Our target was Cmr5 from Lentisphaerota, a small subunit of the type III-B CRISPR complex, and the sequence we used may cover just one domain of it. The site was a helical surface where a hydrophobic patch lies among lysines and arginines. Every structure and outcome here came from a structure prediction model, and none was checked by experiment.

The target sequence was: MNLEQIRAHNALTATQNPDRRLRGEYVKKIPAMIIQNGLLGAIAFALGKKDNDYKNIFSAVLTHLSSDQIRLNLETQPEALEVFLEALAGESSAVLRAITTETLAYLNYLRRFVAKEE

The binder was a nanobody, numbered sequentially along its chain, and it began as: EVQLQASGGGFVQPGGSLRLSCAASGSTIKDYTVGWFRQAPGKEREFVSAITDPDDPDSYYADSVKGRFTISRDNSKNTVYLQMNSLRAEDTATYYCAPESDFPRIFAGRYWGQGTQVTVSS

A model of the two together, with the target as the first chain:
Amino acid sequence: MNLEQIRAHNALTATQNPDRRLRGEYVKKIPAMIIQNGLLGAIAFALGKKDNDYKNIFSAVLTHLSSDQIRLNLETQPEALEVFLEALAGESSAVLRAITTETLAYLNYLRRFVAKEE
Amino acid sequence: EVQLQASGGGFVQPGGSLRLSCAASGSTIKDYTVGWFRQAPGKEREFVSAITDPDDPDSYYADSVKGRFTISRDNSKNTVYLQMNSLRAEDTATYYCAPESDFPRIFAGRYWGQGTQVTVSS
């Protein structure tokens, strides 16, 4: 399975998770937040919210980045967003750029599949 | 695939105004976030502004342009606009617009779309 197929598969699977509802109105805002404020800033924003809408989306991103078929230079494989944010804060600029680029590419698929499920 | 064309650049004095257009051809952009980026010679490409789709539009701005630039969308013309007021010399750059599907390439530094030149000089 090539990288585009892995991104699409993981995005579709994420939209079908009954325990983690994804809503298109929140997914659509995240790419611009990342471009404006960086990935760390976007995750920190999500962690500061009372509801789980943004958190659910970043949890789906984390699941994608942690999947066996995605090869990124993460020093840890965090299970929670708070740990993920701390891990990113310690990464080199090169690793952070690679993780951010993959996140944006994954979100392109996620946005499309979330829209179709709603 | 949606194709976007930036236009409306020009030569303007400090304090002047320009309106840039980002027009789609062939396909509608109503379901896309559209972003504006700029690059001055010898500098890295930087984010300028973005607007989400029309059903619940949010607008985003770099701190350096907030309060001076306004992004807007006209879906009947399949076009996004960037109104640039109170222009300064540091706004001199080639301006590019792109749909969100290109954001990974732009962030990675690999986007090569055509742009429109804005020059702010006395």

At the start, the binder's framework residues Phe37, Phe47, Tyr60 and Tyr61 met the target around Ala32, Ile35 and Gln36. From its CDR3 loop, Phe103, Pro104 and Phe107 covered the hydrophobic patch, while its acidic residues faced the target's Lys28, Lys29 and Arg111. Each candidate was built on the best design so far, which I'll call the baseline, and all substitutions were in the binder.

Upon Asp31→Tyr, in CDR1, the complex was predicted to form less readily. The aspartate had made a backbone hydrogen bond to the target's Arg111, whereas the tyrosine only grazed that residue. A backbone bond needs no particular side chain, so the bulky ring may have nudged the loop out of position. The baseline stayed.

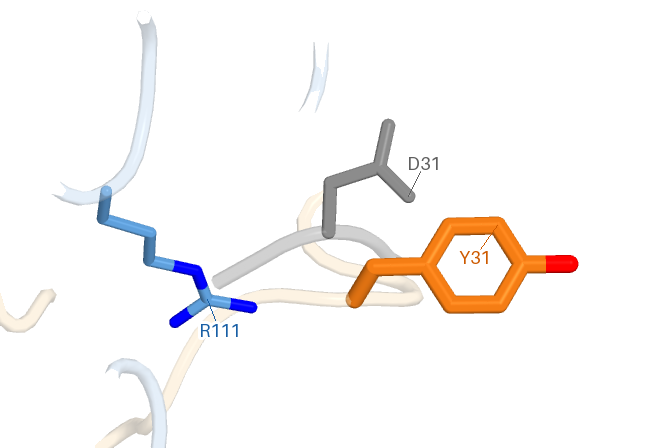
Asp31→Tyr beside the target's Arg111, with the old side chain in gray, the new one in orange and the target in blue. Each close-up shows one of several predicted models, with close polar atoms joined by dashes; some don't hold up in repeat predictions, and the text doesn't count them.

Engineered into the baseline, Phe107→Val in CDR3 tightened predicted binding. The phenylalanine had lain against the target's Ile35, Arg97, Thr100, Thr101 and Leu104, with a backbone hydrogen bond to Arg97. Valine kept only Thr100 and Leu104. Lost contacts hardly explain a gain, but perhaps a compact hydrophobic side chain let the loop settle more comfortably. This became the baseline.

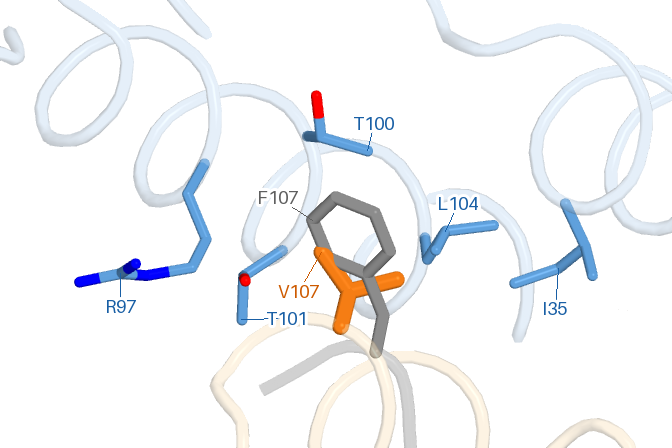
Phe107→Val among the target's Ile35, Arg97, Thr100, Thr101 and Leu104.

As a result of Asp31→Gln + Thr52→Asn + Glu100→Phe, computed affinity fell sharply, and the binder could no longer be placed reliably. In the baseline, its Asp31 and Glu100 had both held the target's Arg111, the glutamate through a salt bridge, while its Thr52 brushed Lys28. Removing acids beside an arginine was a plausible cause, though no single substitution could be blamed. We kept the baseline.

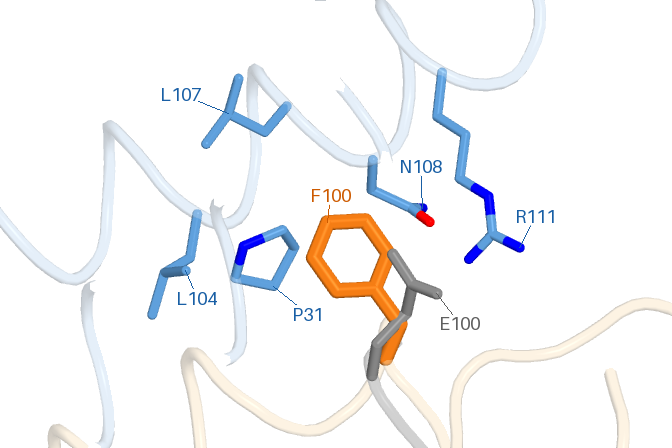
Glu100→Phe with the target's Pro31, Leu104, Leu107, Asn108 and Arg111.

Asp31→Thr + Asp58→Pro + Ser101→Gly was set against the baseline, and its modelled binding was inferior. The threonine preserved the backbone bond to the target's Arg111, and the glycine made one to the target's Asn108, which serine had only skimmed. In CDR2, the proline touched the target's Lys29 but could not replace the aspartate's salt bridge. That lost charge pair may have outweighed the new bond, and the candidate was dropped.

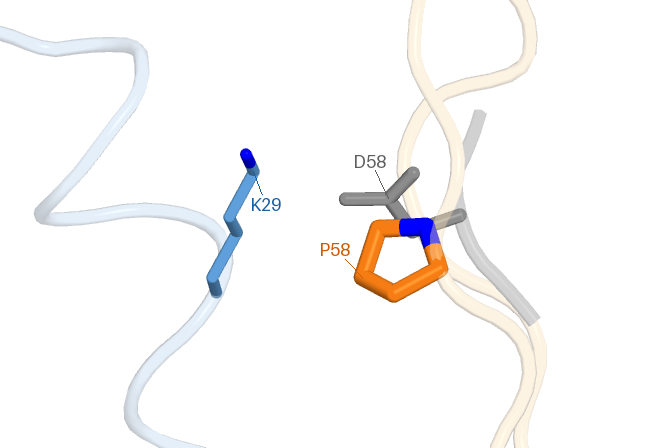
Asp58→Pro next to the target's Lys29.

For Lys30→Ser + Pro54→Gly + Asp58→Glu, the expected binding was stronger than the baseline's. The longer glutamate kept the salt bridge to the target's Lys29 and also lay along its side chain, while the glycine came just within reach of Lys28. The binder's Asp53 traded its salt bridge with Lys28 for a backbone hydrogen bond, and its Glu100 lost some packing against Arg111. Position 30 made no lasting contact either way, although shedding a positive charge might suit so basic a site. The credit could not be divided, and all three went forward.

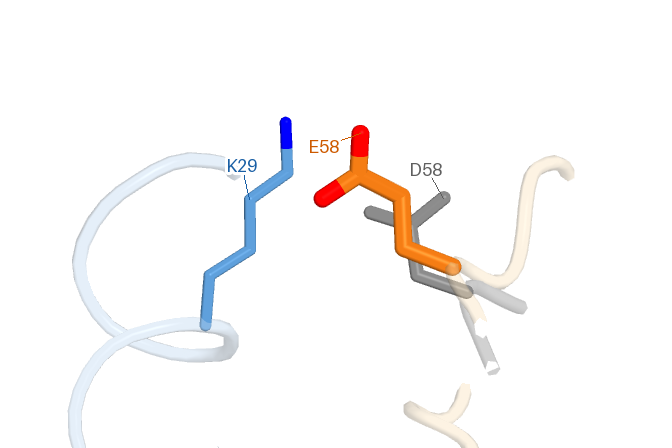
Asp58→Glu next to the target's Lys29.

Upon Gly54→Pro + Glu58→Asp + Ala108→Gly, the complex was predicted to form far less readily. The binder's Asp53 regained its salt bridge to the target's Lys28 but lost its backbone bond there and its bridge to Arg111. Its Asp56 and Asp58 both paired with Lys29. At CDR3 position 108, glycine skimmed the target's Arg97 and Thr101 just as alanine had. Since the other two substitutions restored earlier residues, I suspected added flexibility from the glycine, but it was never tested alone. The baseline stood.

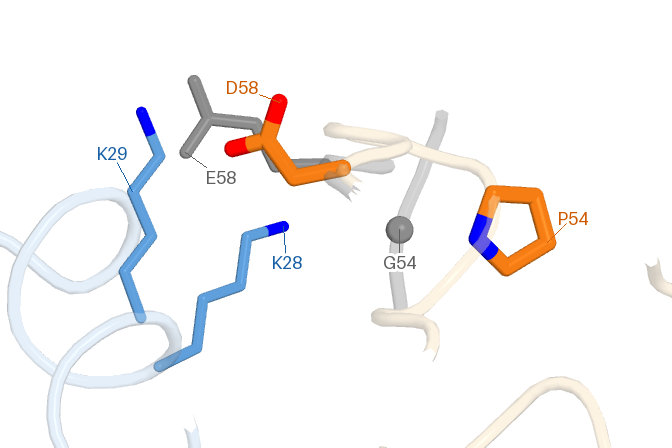
Glu58→Asp and Gly54→Pro near the target's Lys28 and Lys29.

Introducing Asp31→Glu + Tyr32→Val + Phe103→Tyr greatly loosened predicted binding. The glutamate lost the backbone bond to the target's Arg111, so keeping the charge did not keep the contact. Position 32 stayed clear of the target. The new tyrosine still met the target's Pro31 and Ile35 but no longer Leu104, perhaps because a hydroxyl sat poorly in that nonpolar patch. The binder's Tyr60 also slipped off Gln36, while its Glu100 picked up the target's Pro31. Nothing was carried forward.

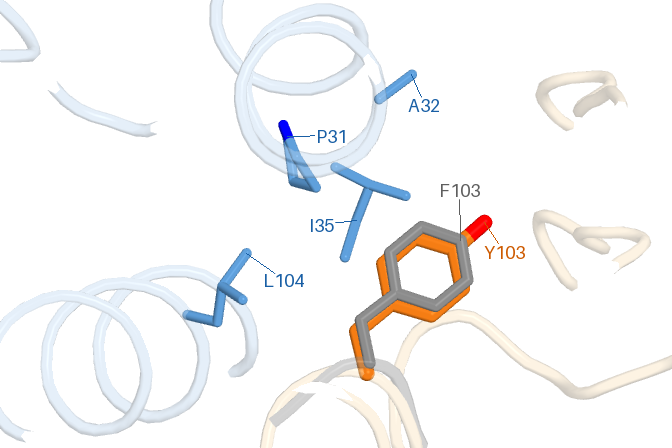
Phe103→Tyr among the target's Pro31, Ala32, Ile35 and Leu104.

With Phe103→Met alone, computed affinity dropped steeply, and no trustworthy binding arrangement emerged. The phenylalanine had spanned the target's Pro31, Ile35 and Leu104. Methionine is hydrophobic too, so the patch seemed to need the flat, rigid shape of the ring as well. Phenylalanine stayed.

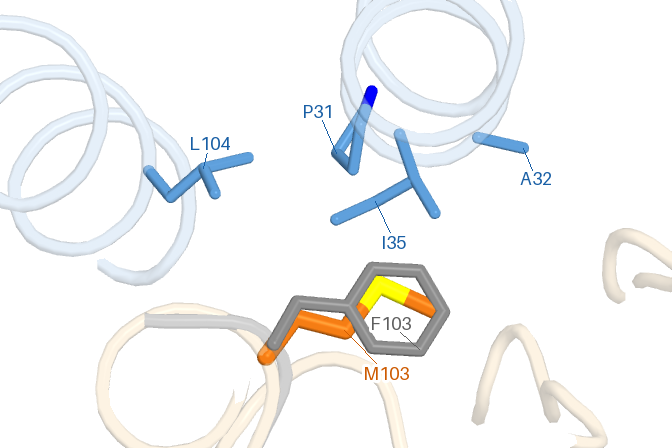
Phe103→Met among the target's Pro31, Ala32, Ile35 and Leu104.

When Asp56→Tyr was compared with the baseline, its modelled binding was essentially indistinguishable. By now this CDR2 position only grazed the target's Lys28, and the tyrosine did the same. Swapping a charge for a ring apparently mattered little at the edge of the interface, and we kept the aspartate.

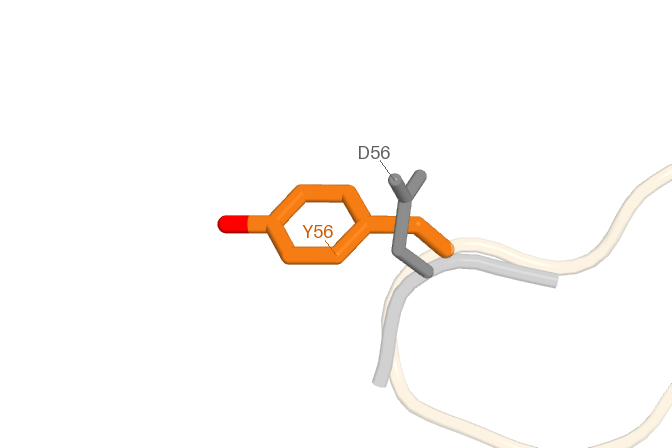
Asp56→Tyr, with no target residue close enough to be drawn.

For Phe103→Ser, we expected binding to be much weaker than the baseline's. The model found no convincing position for the binder. A small polar side chain would leave the target's Pro31, Ile35 and Leu104 uncovered, which supported the idea that the ring anchored this interface. The baseline was unchanged.

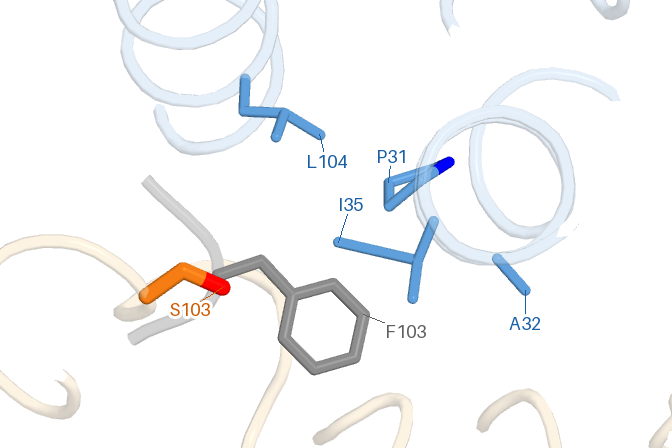
Phe103→Ser, laid onto the earlier design's pose, with the target's Pro31, Ala32, Ile35 and Leu104.

Upon Tyr32→Phe + Glu58→Val + Pro104→Leu, the complex was predicted to form much less readily, and its geometry became uncertain. The binder's Tyr32 had made no stable contact, but valine removed the charge that paired with the target's Lys29. The proline had rested on the target's Leu104 and Ala105 and probably stiffened CDR3. Either loss could have mattered, and the candidate was set aside.

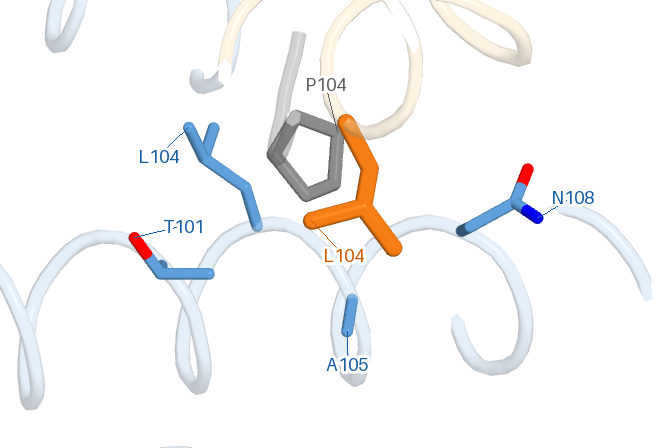
Pro104→Leu with the target's Thr101, Leu104, Ala105 and Asn108.

Built into the baseline, Asp55→Ser + Glu58→Asp + Arg105→Asp left predicted binding about the same. The binder's positions 55 and 105 stayed away from the target, even with the charge reversed at 105. Aspartate at 58 reproduced both the glutamate's packing and its salt bridge with the target's Lys29, suggesting that either acid would serve. The baseline remained.

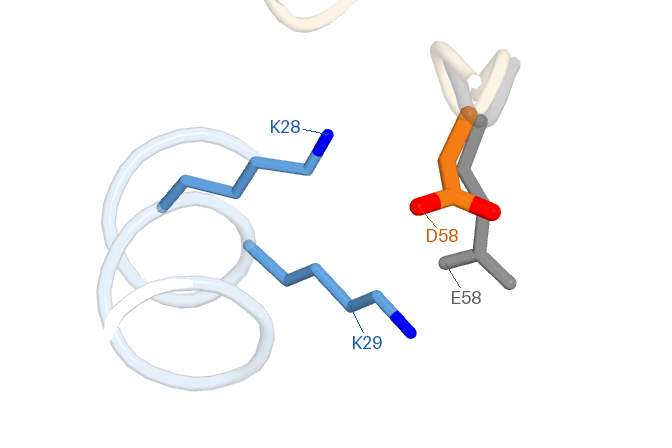
Glu58→Asp near the target's Lys28 and Lys29.

As a result of Asp31→Tyr + Tyr32→Trp + Asp53→Trp, computed affinity decreased greatly, leaving no dependable pose. The two aspartates had held the target's Arg111, and the one at 53 had also bonded to Lys28. Tyrosine at 31 had already fared poorly alone, and further large rings may have crowded the loops, though their share was unknown. We discarded this candidate.

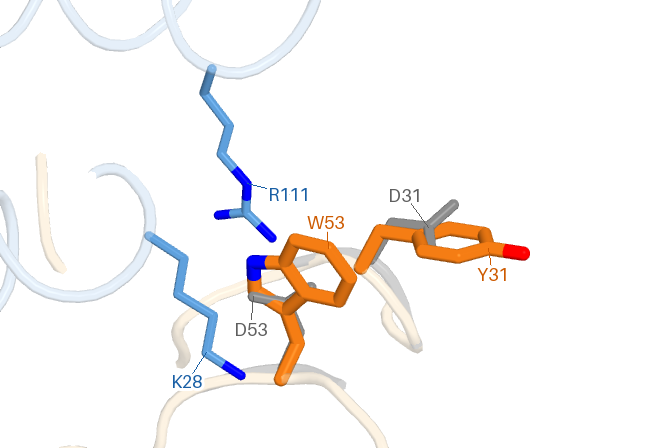
Asp53→Trp and Asp31→Tyr, laid onto the earlier design's pose, near the target's Lys28 and Arg111.

Asp53→Tyr + Gly54→Asn + Glu58→Asp was set against the baseline, and its modelled binding was superior. The tyrosine kept the backbone bond to the target's Lys28, added packing against it, and replaced the salt bridge to Arg111 with a hydrogen bond. A ring can lie along a lysine's hydrocarbon stem while its hydroxyl reaches a polar partner. Positions 54 and 58 behaved much as before. Nearby, the binder's Asp31 gained a salt bridge to the target's Arg112, and its Glu100 settled against Arg111 again. The tyrosine looked the likeliest contributor, without being isolated, and the trio became the baseline.

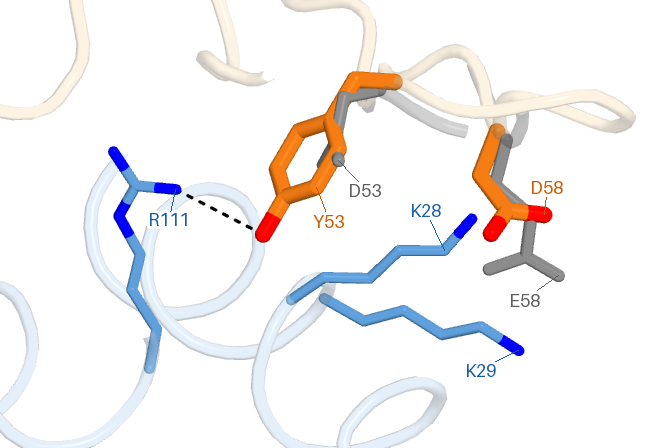
Asp53→Tyr and Glu58→Asp with the target's Lys28, Lys29 and Arg111.

For Tyr32→Leu + Tyr53→Phe + Val107→Tyr, the expected binding was far weaker than the baseline's. The binder's Tyr32 had by then formed a hydrogen bond to the target's Arg112, which leucine could not make. Phenylalanine at 53 touched Lys28 and Arg111 but bonded to neither. Tyrosine at 107 added the target's Ile35 and Arg97, yet the binder's Phe103 lost the target's Leu104, hinting that a large ring at 107 disturbed its neighbour. The baseline held.

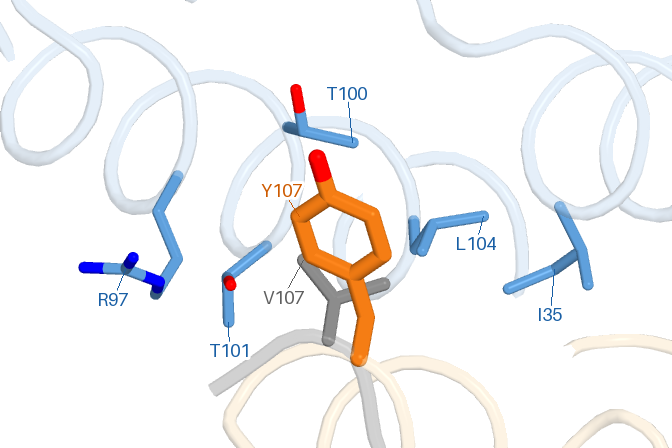
Val107→Tyr among the target's Ile35, Arg97, Thr100, Thr101 and Leu104.

Upon Tyr53→Phe + Glu100→Asn + Ser101→Ile, the complex was predicted to form far less readily. The binder shifted, leaving the phenylalanine in only faint contact with the target's Arg111 and its own positions 100 and 101 off the surface. The bonds from its Asp31 and Tyr32 to the target's Arg112 vanished too. Losing both the hydroxyl and the acid that held Arg111 may have released this whole side of the interface, so we retained the baseline.

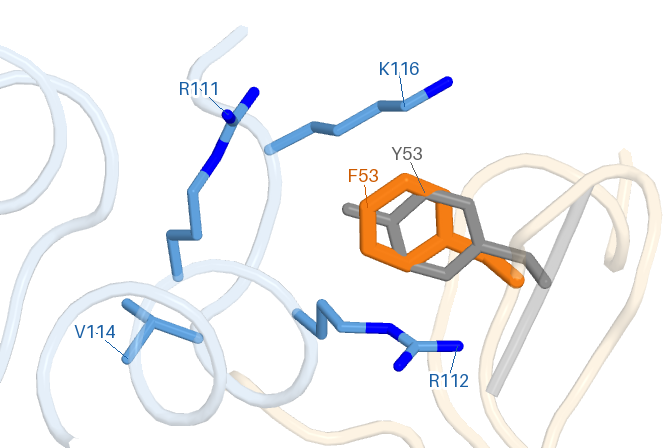
Tyr53→Phe, with the old binder laid onto the new pose, near the target's Arg111, Arg112, Val114 and Lys116.

The best design overall therefore differed from the start by Lys30→Ser + Asp53→Tyr + Pro54→Asn + Phe107→Val, with position 58 back at aspartate. Its predicted binding was far better than the starting design's, and its interface was modelled with confidence.

Its sequence was: EVQLQASGGGFVQPGGSLRLSCAASGSTISDYTVGWFRQAPGKEREFVSAITYNDDPDSYYADSVKGRFTISRDNSKNTVYLQMNSLRAEDTATYYCAPESDFPRIVAGRYWGQGTQVTVSS

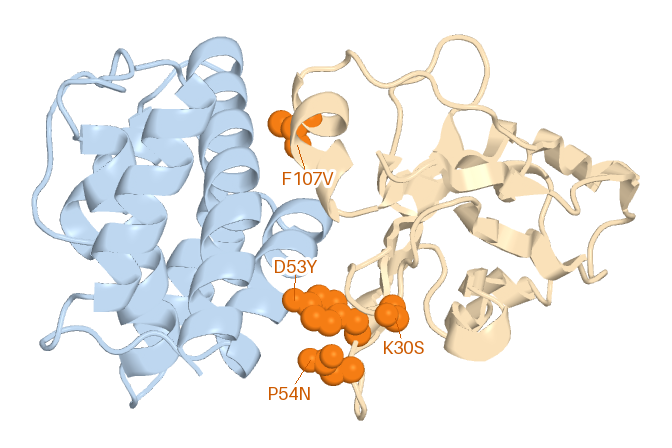
The final complex, with the target in pale blue, the binder in pale orange and the side chains that differ from the start as orange spheres.

So what did this target want from a binder? Most clearly, the predictions favored phenylalanine at 103, over the target's Pro31, Ile35 and Leu104, and a compact valine at 107. The binder's Pro104 and its framework aromatics at 37, 47, 60 and 61 completed that surface, although the framework was never varied. Around it, the predictions favored partners for the target's positive charges: either acid at 58 for Lys29, tyrosine at 53 for Lys28 and Arg111, glutamate at 100 for Arg111, and Asp31 and Tyr32 for the Arg111 and Arg112 region. Much of that evidence came from combined substitutions, as did the apparent tolerance at 55 and 105, while 56 accepted a change on its own. The predictions argued against replacing the ring at 103, putting bulky aromatics at 31 or 107, and removing the acids and hydroxyls that met the target's lysines and arginines without supplying another polar contact.